# A minibinder at the surface of axolotl ISG15

The target was the ubiquitin-like protein ISG15 from Ambystoma mexicanum.

Target sequence: MQLNVKFLTGAVYTLDANPSMAVSTLKAEVARKTGVPAHQQKLGSQKNGYVELQDTARLSEYNLSPGDTLLLVVKEDASFEVFLMTDKGRKSQYTIKPSELVSEFKGRIYEKEKVQVSQFWLSYDSKQLEDRQKLGEYNIAPGGTIYMNLRLRGG

Starting binder: SFERLKKNIKELKRRIKEDGDSEENKELYKEADELLKRYEKIKDTMTPKEADEMLDKVAKILYKLLSQ

Predicted starting complex, target first:
């Protein structure tokens, strides 16, 4: 079905979506079309009063019909605090923001934890964080824990 | 400082004015103006949760404006 996404400014974008699609998948498509990162998207249905779409829900839960309009308001790219579970089993606190690259964050980890960036990879919620991606692509919650994983050296 | 939240509130006020001077729109404008005043009062100590709550109000006012 075709949906409209309307910005606070009045700009309108059209998307193809299906009812079985997760809201997180829809937000990825909105990001691709508009340049607004998914984590900065506050999307709402106006069908039966204002209802914000939840990332873990499916579109079918919101009674959407072809031609319906979703309201998009853009959130702040604000810094927030997370923990790094280090290779020594300790939590180390970091302030990050969604626009920071994973590679940039790994450089900060090197400076503070003294572990070479070539020797570790990061994970959150069972997903590997890729160097060329922004931290905001991984839906990291404030207060969440990012894991430092050491690369194997032949057992 | 949450500068985007401020811009969102100002844009909302502008959109309400452009829509016309109905009594409903005057009330919506007053709501948005009060929201901006609150932003200015707490901007230096505002938490991310408070900013999100204010953004929820922006979205709801926009919804009311567009559903007329």
């Amino acid at each position: 079905m075709q949906l409209n996404v309307k910005f606070l400014t009045g700009a309108v974008y059209t998307l193809d979506a299906n009812p079985s699609m997760a809201v997180s998948t829809l937000k990825a498509e909105v990001a691709r079309k508009t340049g607004v990162p998914a984590h900065q998207q506050k999307l709402g249905s106006q069908k039966n009063g204002y209802v914000e779409l939840q990332d873990t829900a499916r579109l079918s839960e919101y009674n959407l019909s072809p031609g319906d309009t979703l309201l998009l308001v853009v959130k702040e790219d604000a810094s927030f605090e997370v923990f790094l579970m280090t290779d020594k089993g300790r939590k180390s606190q970091y302030t990050i923001k969604p626009s920071e690259l994973v590679s940039e964050f790994k450089g900060r980890i090197y400076e503070k934890e003294k572990v070479q960036v070539s020797q570790f990879w990061l994970s959150y919620d069972s997903k590997q964080l890729e160097d060329r991606q922004k931290l905001g692509e991984y839906n990291i919650a404030p207060g969440g824990t990012i894991y430092m994983n050491l690369r194997l050296r032949g057992g | 400082s949450f500068e985007r939240l401020k811009k969102n509130i100002k844009e909302l006020k502008r959109r309400i004015k452009e829509d016309g001077d109905s009594e409903e729109n005057k009330e919506l404008y007053k709501e948005a103006d009060e929201l901006l005043k609150r932003y200015e009062k707490i901007k230096d100590t505002m938490t991310p949760k408070e900013a999100d709550e204010m953004l929820d109000k922006v979205a709801k006012i926009l919804y009311k404006l567009l559903s007329q």

All structures and effects on binding described here were computed rather than measured.

## The binder's first and third helices

The first design carried N8F/E11Q/L55I/Y63F, and the predicted verdict was a greatly impaired binder. In helix 1, N8 had touched target L8 and hydrogen-bonded to the backbone of target V74, while E11 lay against target L8 and T9. Neither replacement kept a steady contact. In helix 3, I55 lost touch with target K75, and F63, lacking a hydroxyl, gave up the hydrogen bond to the target G49 backbone. No single mutation could be blamed, and the starting binder remained the reference.

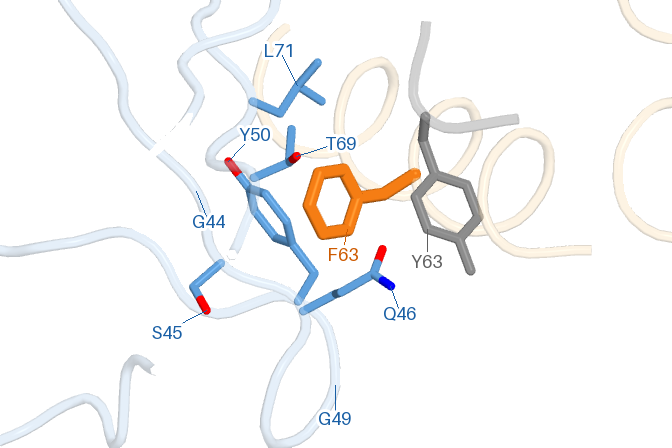
Y63F near target S45, Q46, G49, Y50 and L71, with the old side chain gray, the new one orange and target residues blue. Each close-up shows one of several predicted models, with close polar atoms joined by dashes; the discussion ignores those that don't recur across predictions.

Here R4Q/L5K/L55F/Y63M lowered predicted binding sharply. The variant could not be placed reliably on the target, so its contacts were unknown. In the reference, R4 had rested on target V74, K75 and E76, L55 on target K42, V73 and K75, and Y63 on target Q46, G49 and Y50. Disturbing all these patches together may have been too much.

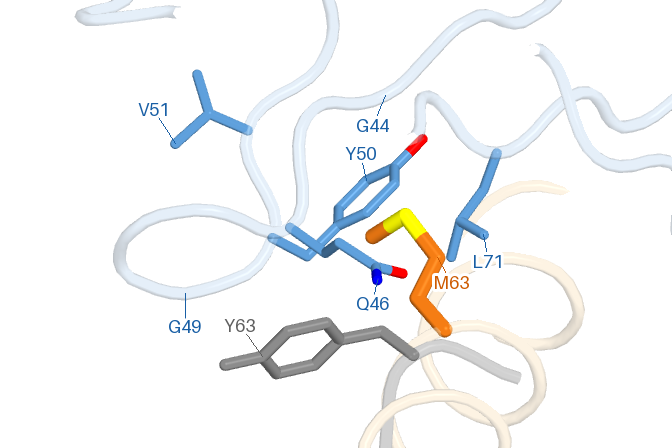
Y63M, laid onto the reference pose, near target Q46, G49, Y50 and L71.

Introducing N8W alone greatly decreased the computed affinity and left no trustworthy binding geometry. The small asparagine had sat against target L8, close enough to bond to the V74 backbone. A rigid indole probably needed more room than this spot offered, a reading consistent with the earlier loss of contact by F8.

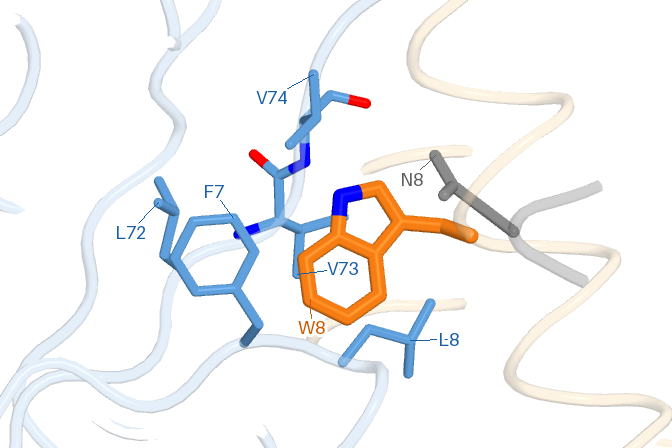
N8W, laid onto the reference pose, near target L8, V73 and V74.

## Contacts around target E76 and K42

For R4I, the modelled verdict was an improved binder. Near the start of helix 1, isoleucine kept arginine's contacts with target V74, K75 and E76, including the backbone hydrogen bond to E76. Elsewhere, binder D56 settled against target K42, while binder D52 lost its salt bridge to that lysine. The contacts did not clearly explain the gain, but a compact hydrophobic group may have suited V74 and the aliphatic stem of K75 better than a flexible cation. This design became the reference.

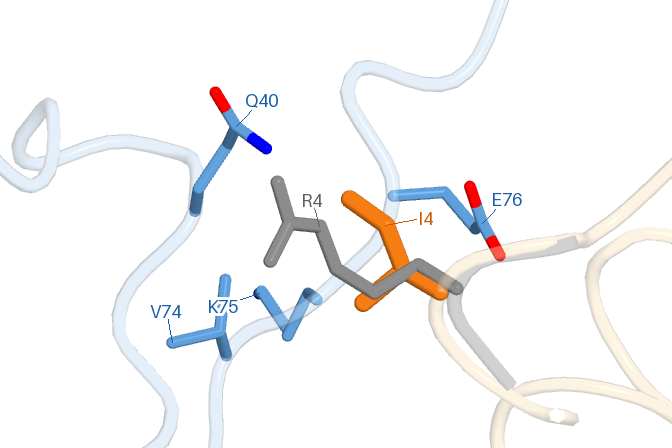
R4I beside target V74, K75 and E76.

Here D56T, in helix 3, lowered the expected binding by a wide margin. Aspartate had formed a salt bridge with target K42, despite the like charge of target E52 nearby. Threonine offered only a neutral hydrogen bond, and binder residues E11, L12 and R15 lost packing against target L8 and T9. Although binder D52 regained its salt bridge, the charge at position 56 appeared to be worth more than relief from the repulsion.

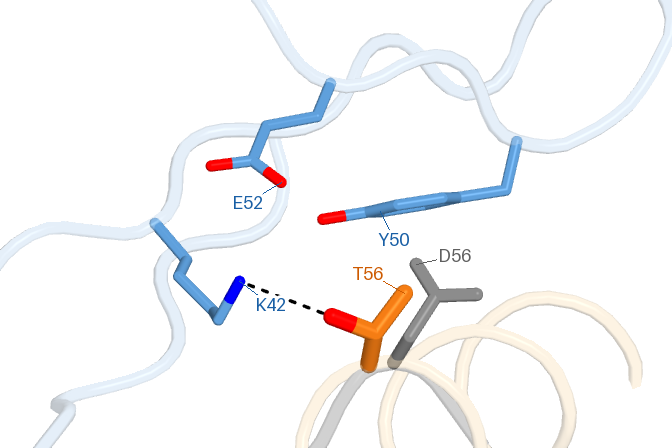
D56T beside target K42, Y50 and E52.

## The end of helix 3 and the target's L8 region

Introducing Y63H left the predicted affinity essentially unchanged. Like tyrosine, histidine lay against target Q46, G49 and Y50, and it added a hydrogen bond to Q46, while binder L66 lost contact with target L71. A smaller polar ring thus seemed an adequate substitute on this partly polar surface. The reference kept Y63.

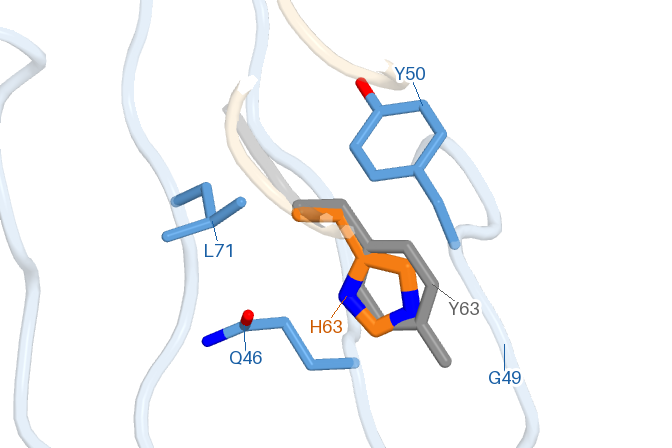
Y63H among target Q46, G49, Y50 and L71.

The computed verdict on L62Y was an equivalent binder. Tyrosine preserved leucine's hydrophobic contacts with target L8 and L71 and added a hydrogen bond to the target F7 backbone. However, binder L12, L55 and Y63 lost contact with target L8, V73 and G49, respectively. The gains and losses may have cancelled, and the mutation was not retained.

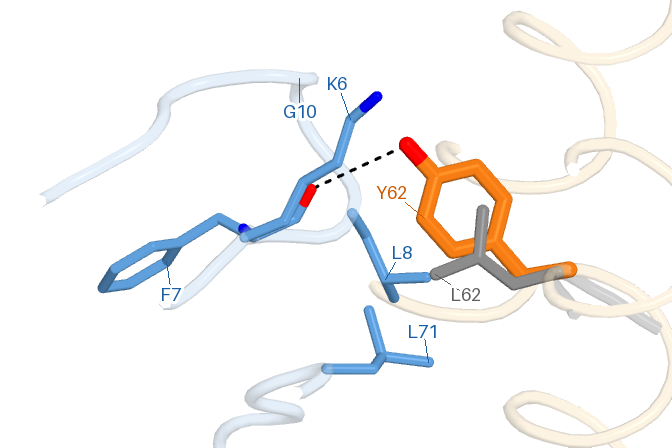
L62Y near target F7, L8 and L71, with the old binder laid onto the new pose.

## Helix 1 and its neighbors across the interface

Here L5F lowered modelled binding. Both residues hydrogen-bonded to target E76 through the backbone, so the ring brought no new contact of its own. Binder T47 gained contacts with target N139 and A141, but R15 lost packing on target T9 and D56 on target K42. The larger side chain may have shifted the binder's seating, although the local contacts did not explain the decline.

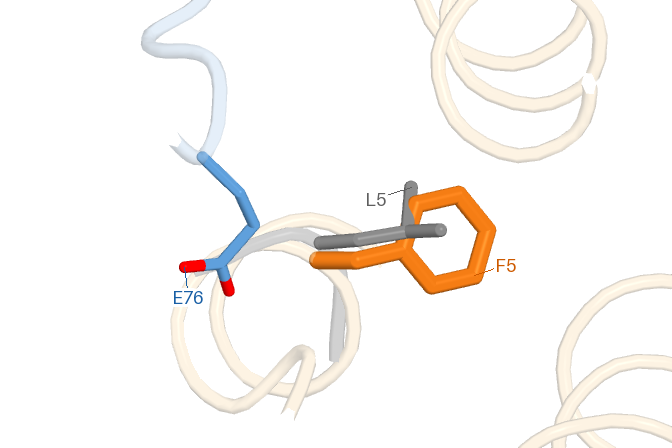
L5F near target E76, with the old binder laid onto the new pose.

Introducing R14V/L55Y/A59E/L62R markedly decreased the predicted affinity, and no dependable pose emerged. R14 had only grazed target T9, but the other residues formed much of the nonpolar face of helix 3: L55 met target V73, A59 met Y50, and L62 met L8 and L71. Placing charges and a bulky ring on that face was plausibly costly, though the individual effects could not be separated.

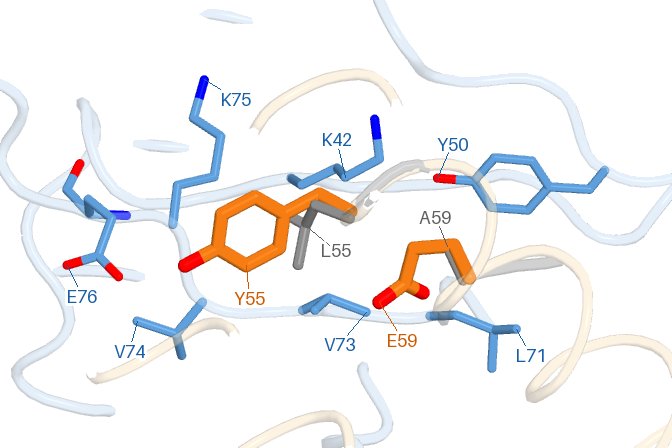
L55Y and A59E, laid onto the reference pose, near target K42, Y50, L71 and V73.

For N8S, the predicted verdict was a binder on a par with the reference. Serine only brushed target L8 and V74 and lacked asparagine's hydrogen bond to the V74 backbone, while binder A59 gained contact with target V73. Set beside the aromatic substitutions, this suggested that small size mattered more at position 8 than the hydrogen bond. The reference kept N8 at this stage.

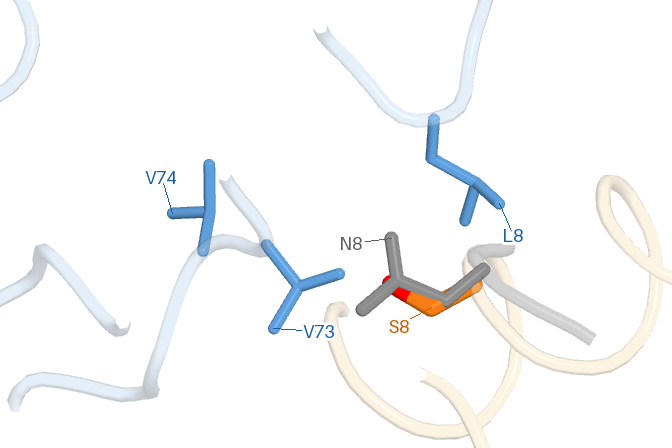
N8S beside target L8, V73 and V74.

Here F2V/E11K/R14D/Y63F lowered computed binding severely, leaving the binder's placement uncertain. F2 had touched target E76, E11 had lain against target L8 and T9, and Y63 had covered the patch around target Y50. The design reversed two charges on helix 1 and removed the tyrosine hydroxyl, any of which might have contributed.

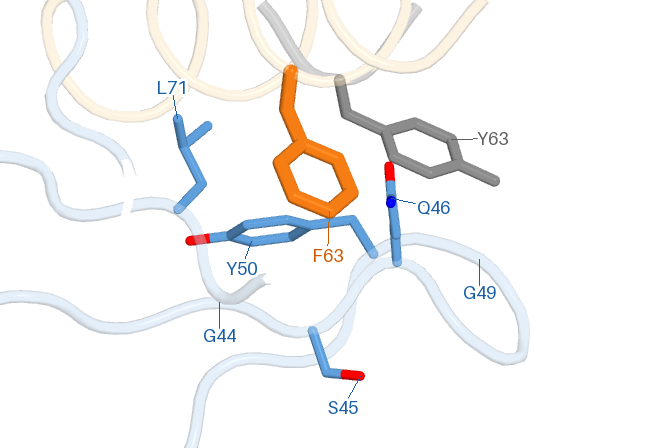
Y63F near target Q46, G49, Y50 and L71.

## The binder's terminal regions and the loop before helix 3

Introducing F2G/N8S/R15Q/Y63H increased the predicted affinity. G2 replaced phenylalanine's packing on target E76 with a backbone hydrogen bond, and S8 made only light contact. Q15 bonded to the backbone of target T9, where arginine had bonded to that of L8, and H63 again bonded to target Q46. Binder T47 and P48 also gained contacts with target N139 and F80, respectively.

N8S and Y63H had each been neutral alone, so the benefit may have come from F2G, R15Q or the combination. All four mutations were carried into the new reference.

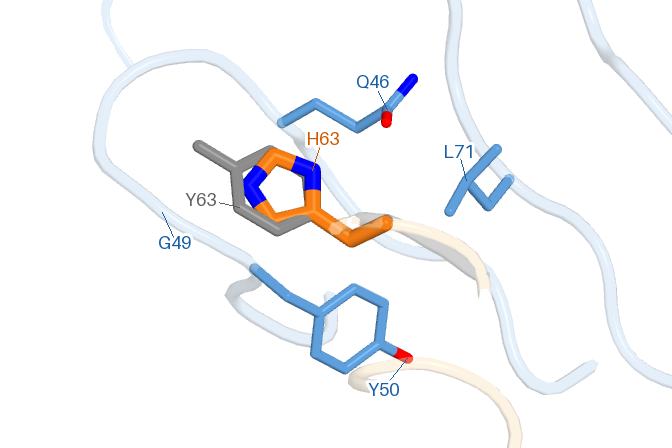
Y63H near target Q46, G49, Y50 and L71, with the old binder laid onto the new pose.

On this background, the modelled verdict for L62Y was an equivalent binder. Tyrosine again kept the contacts with target L8 and L71 and reached the target F7 backbone. Binder V58 gained contact with target L8 as binder L12 lost it. The site evidently tolerated a ring without rewarding the extra hydrogen bond, and L62 stayed.

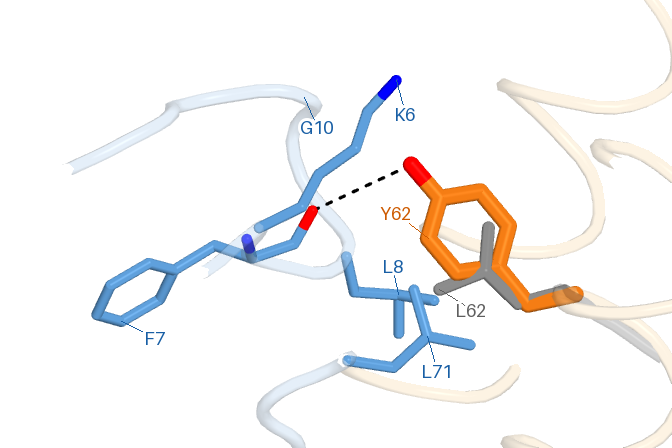
L62Y among target K6, F7, L8 and L71.

Here G2K lowered expected binding drastically. Glycine's backbone hydrogen bond to target E76 disappeared, and lysine made only glancing contact with target E76 and P142, forming no salt bridge. Bulk alone was an unlikely explanation, since phenylalanine had occupied this position earlier. Lysine may instead have disfavored the backbone arrangement that glycine allowed, without supplying phenylalanine's packing in return.

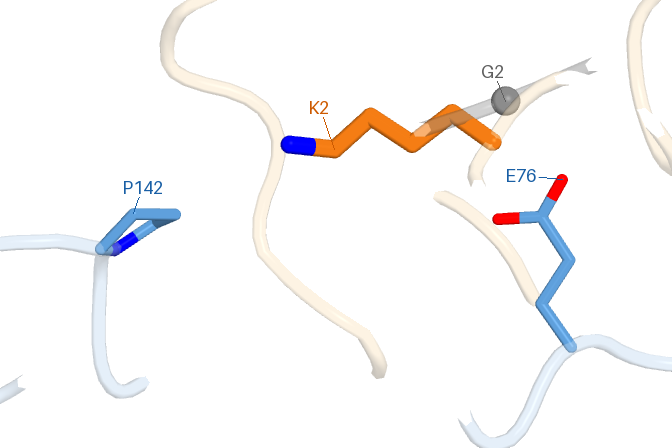
G2K near target E76 and P142.

Introducing G2E/R14H/A59L/L66S greatly decreased the computed affinity. E2 lost the bond to target E76, as did neighboring binder E3, and position 14 remained without a steady contact. S66 gave up leucine's packing on target K6, and binder H63 lost its bond to target Q46. L59 extended alanine's contact with target Y50 to K42, L71 and V73, but the broader packing did not rescue the design. The effect of G2K made position 2 a plausible contributor, though none of these mutations was isolated.

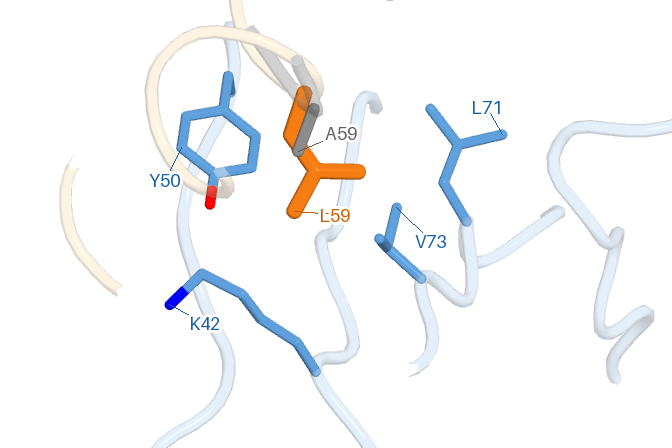
A59L among target K42, Y50, L71 and V73.

For T47N, the predicted verdict was a greatly impaired binder, with no credible pose. In the loop before helix 3, threonine had hydrogen-bonded to target N139 and nestled against N139, I140 and A141. Asparagine could also form hydrogen bonds, but it lacked the branched shape and methyl group that may have fitted this site. Threonine might also have been stabilizing the start of the helix. T47 was kept.

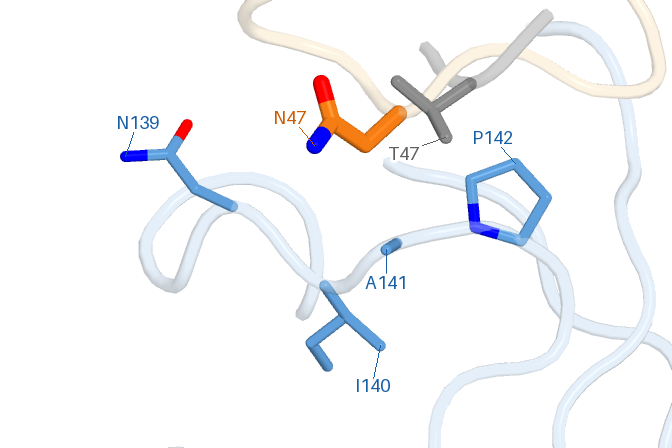
T47N, near target N139, I140, A141 and P142.

## What the target surface favored

The best design overall carried F2G/R4I/N8S/R15Q/Y63H. It was predicted to bind better than the starting binder, and its interface was modelled with confidence.

Final binder: SGEILKKSIKELKRQIKEDGDSEENKELYKEADELLKRYEKIKDTMTPKEADEMLDKVAKILHKLLSQ

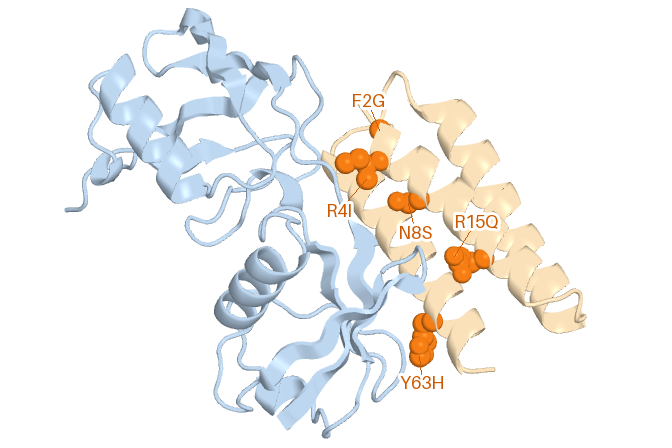
The whole final complex, with the target pale blue, the binder pale orange and side chains that differ from the start as orange spheres.

At the binder's N terminus, the predictions favored backbone hydrogen bonds to target E76, with glycine at position 2, isoleucine at 4 against target V74 and K75, and leucine over phenylalanine at 5. Position 8 suited a small polar residue, either asparagine or serine. Binder E11, L12 and Q15 completed the contact with target L8 and T9.

Along helix 3, the favored designs presented nonpolar L55, A59 and L62 to target V73, Y50, L8 and L71, with tyrosine an even exchange at 62. They kept aspartate at 56 for target K42, supported by binder D52, and a polar ring, tyrosine or histidine, at 63. Threonine at 47 suited the target loop from N139 to A141.

The predictions argued against a large aromatic at binder position 8, lysine at 2, asparagine at 47 and removal of the charge at 56. Charges on the nonpolar face of helix 3 and substitutions at 11 or 55 were also suspect, although these had appeared only in combination with other mutations.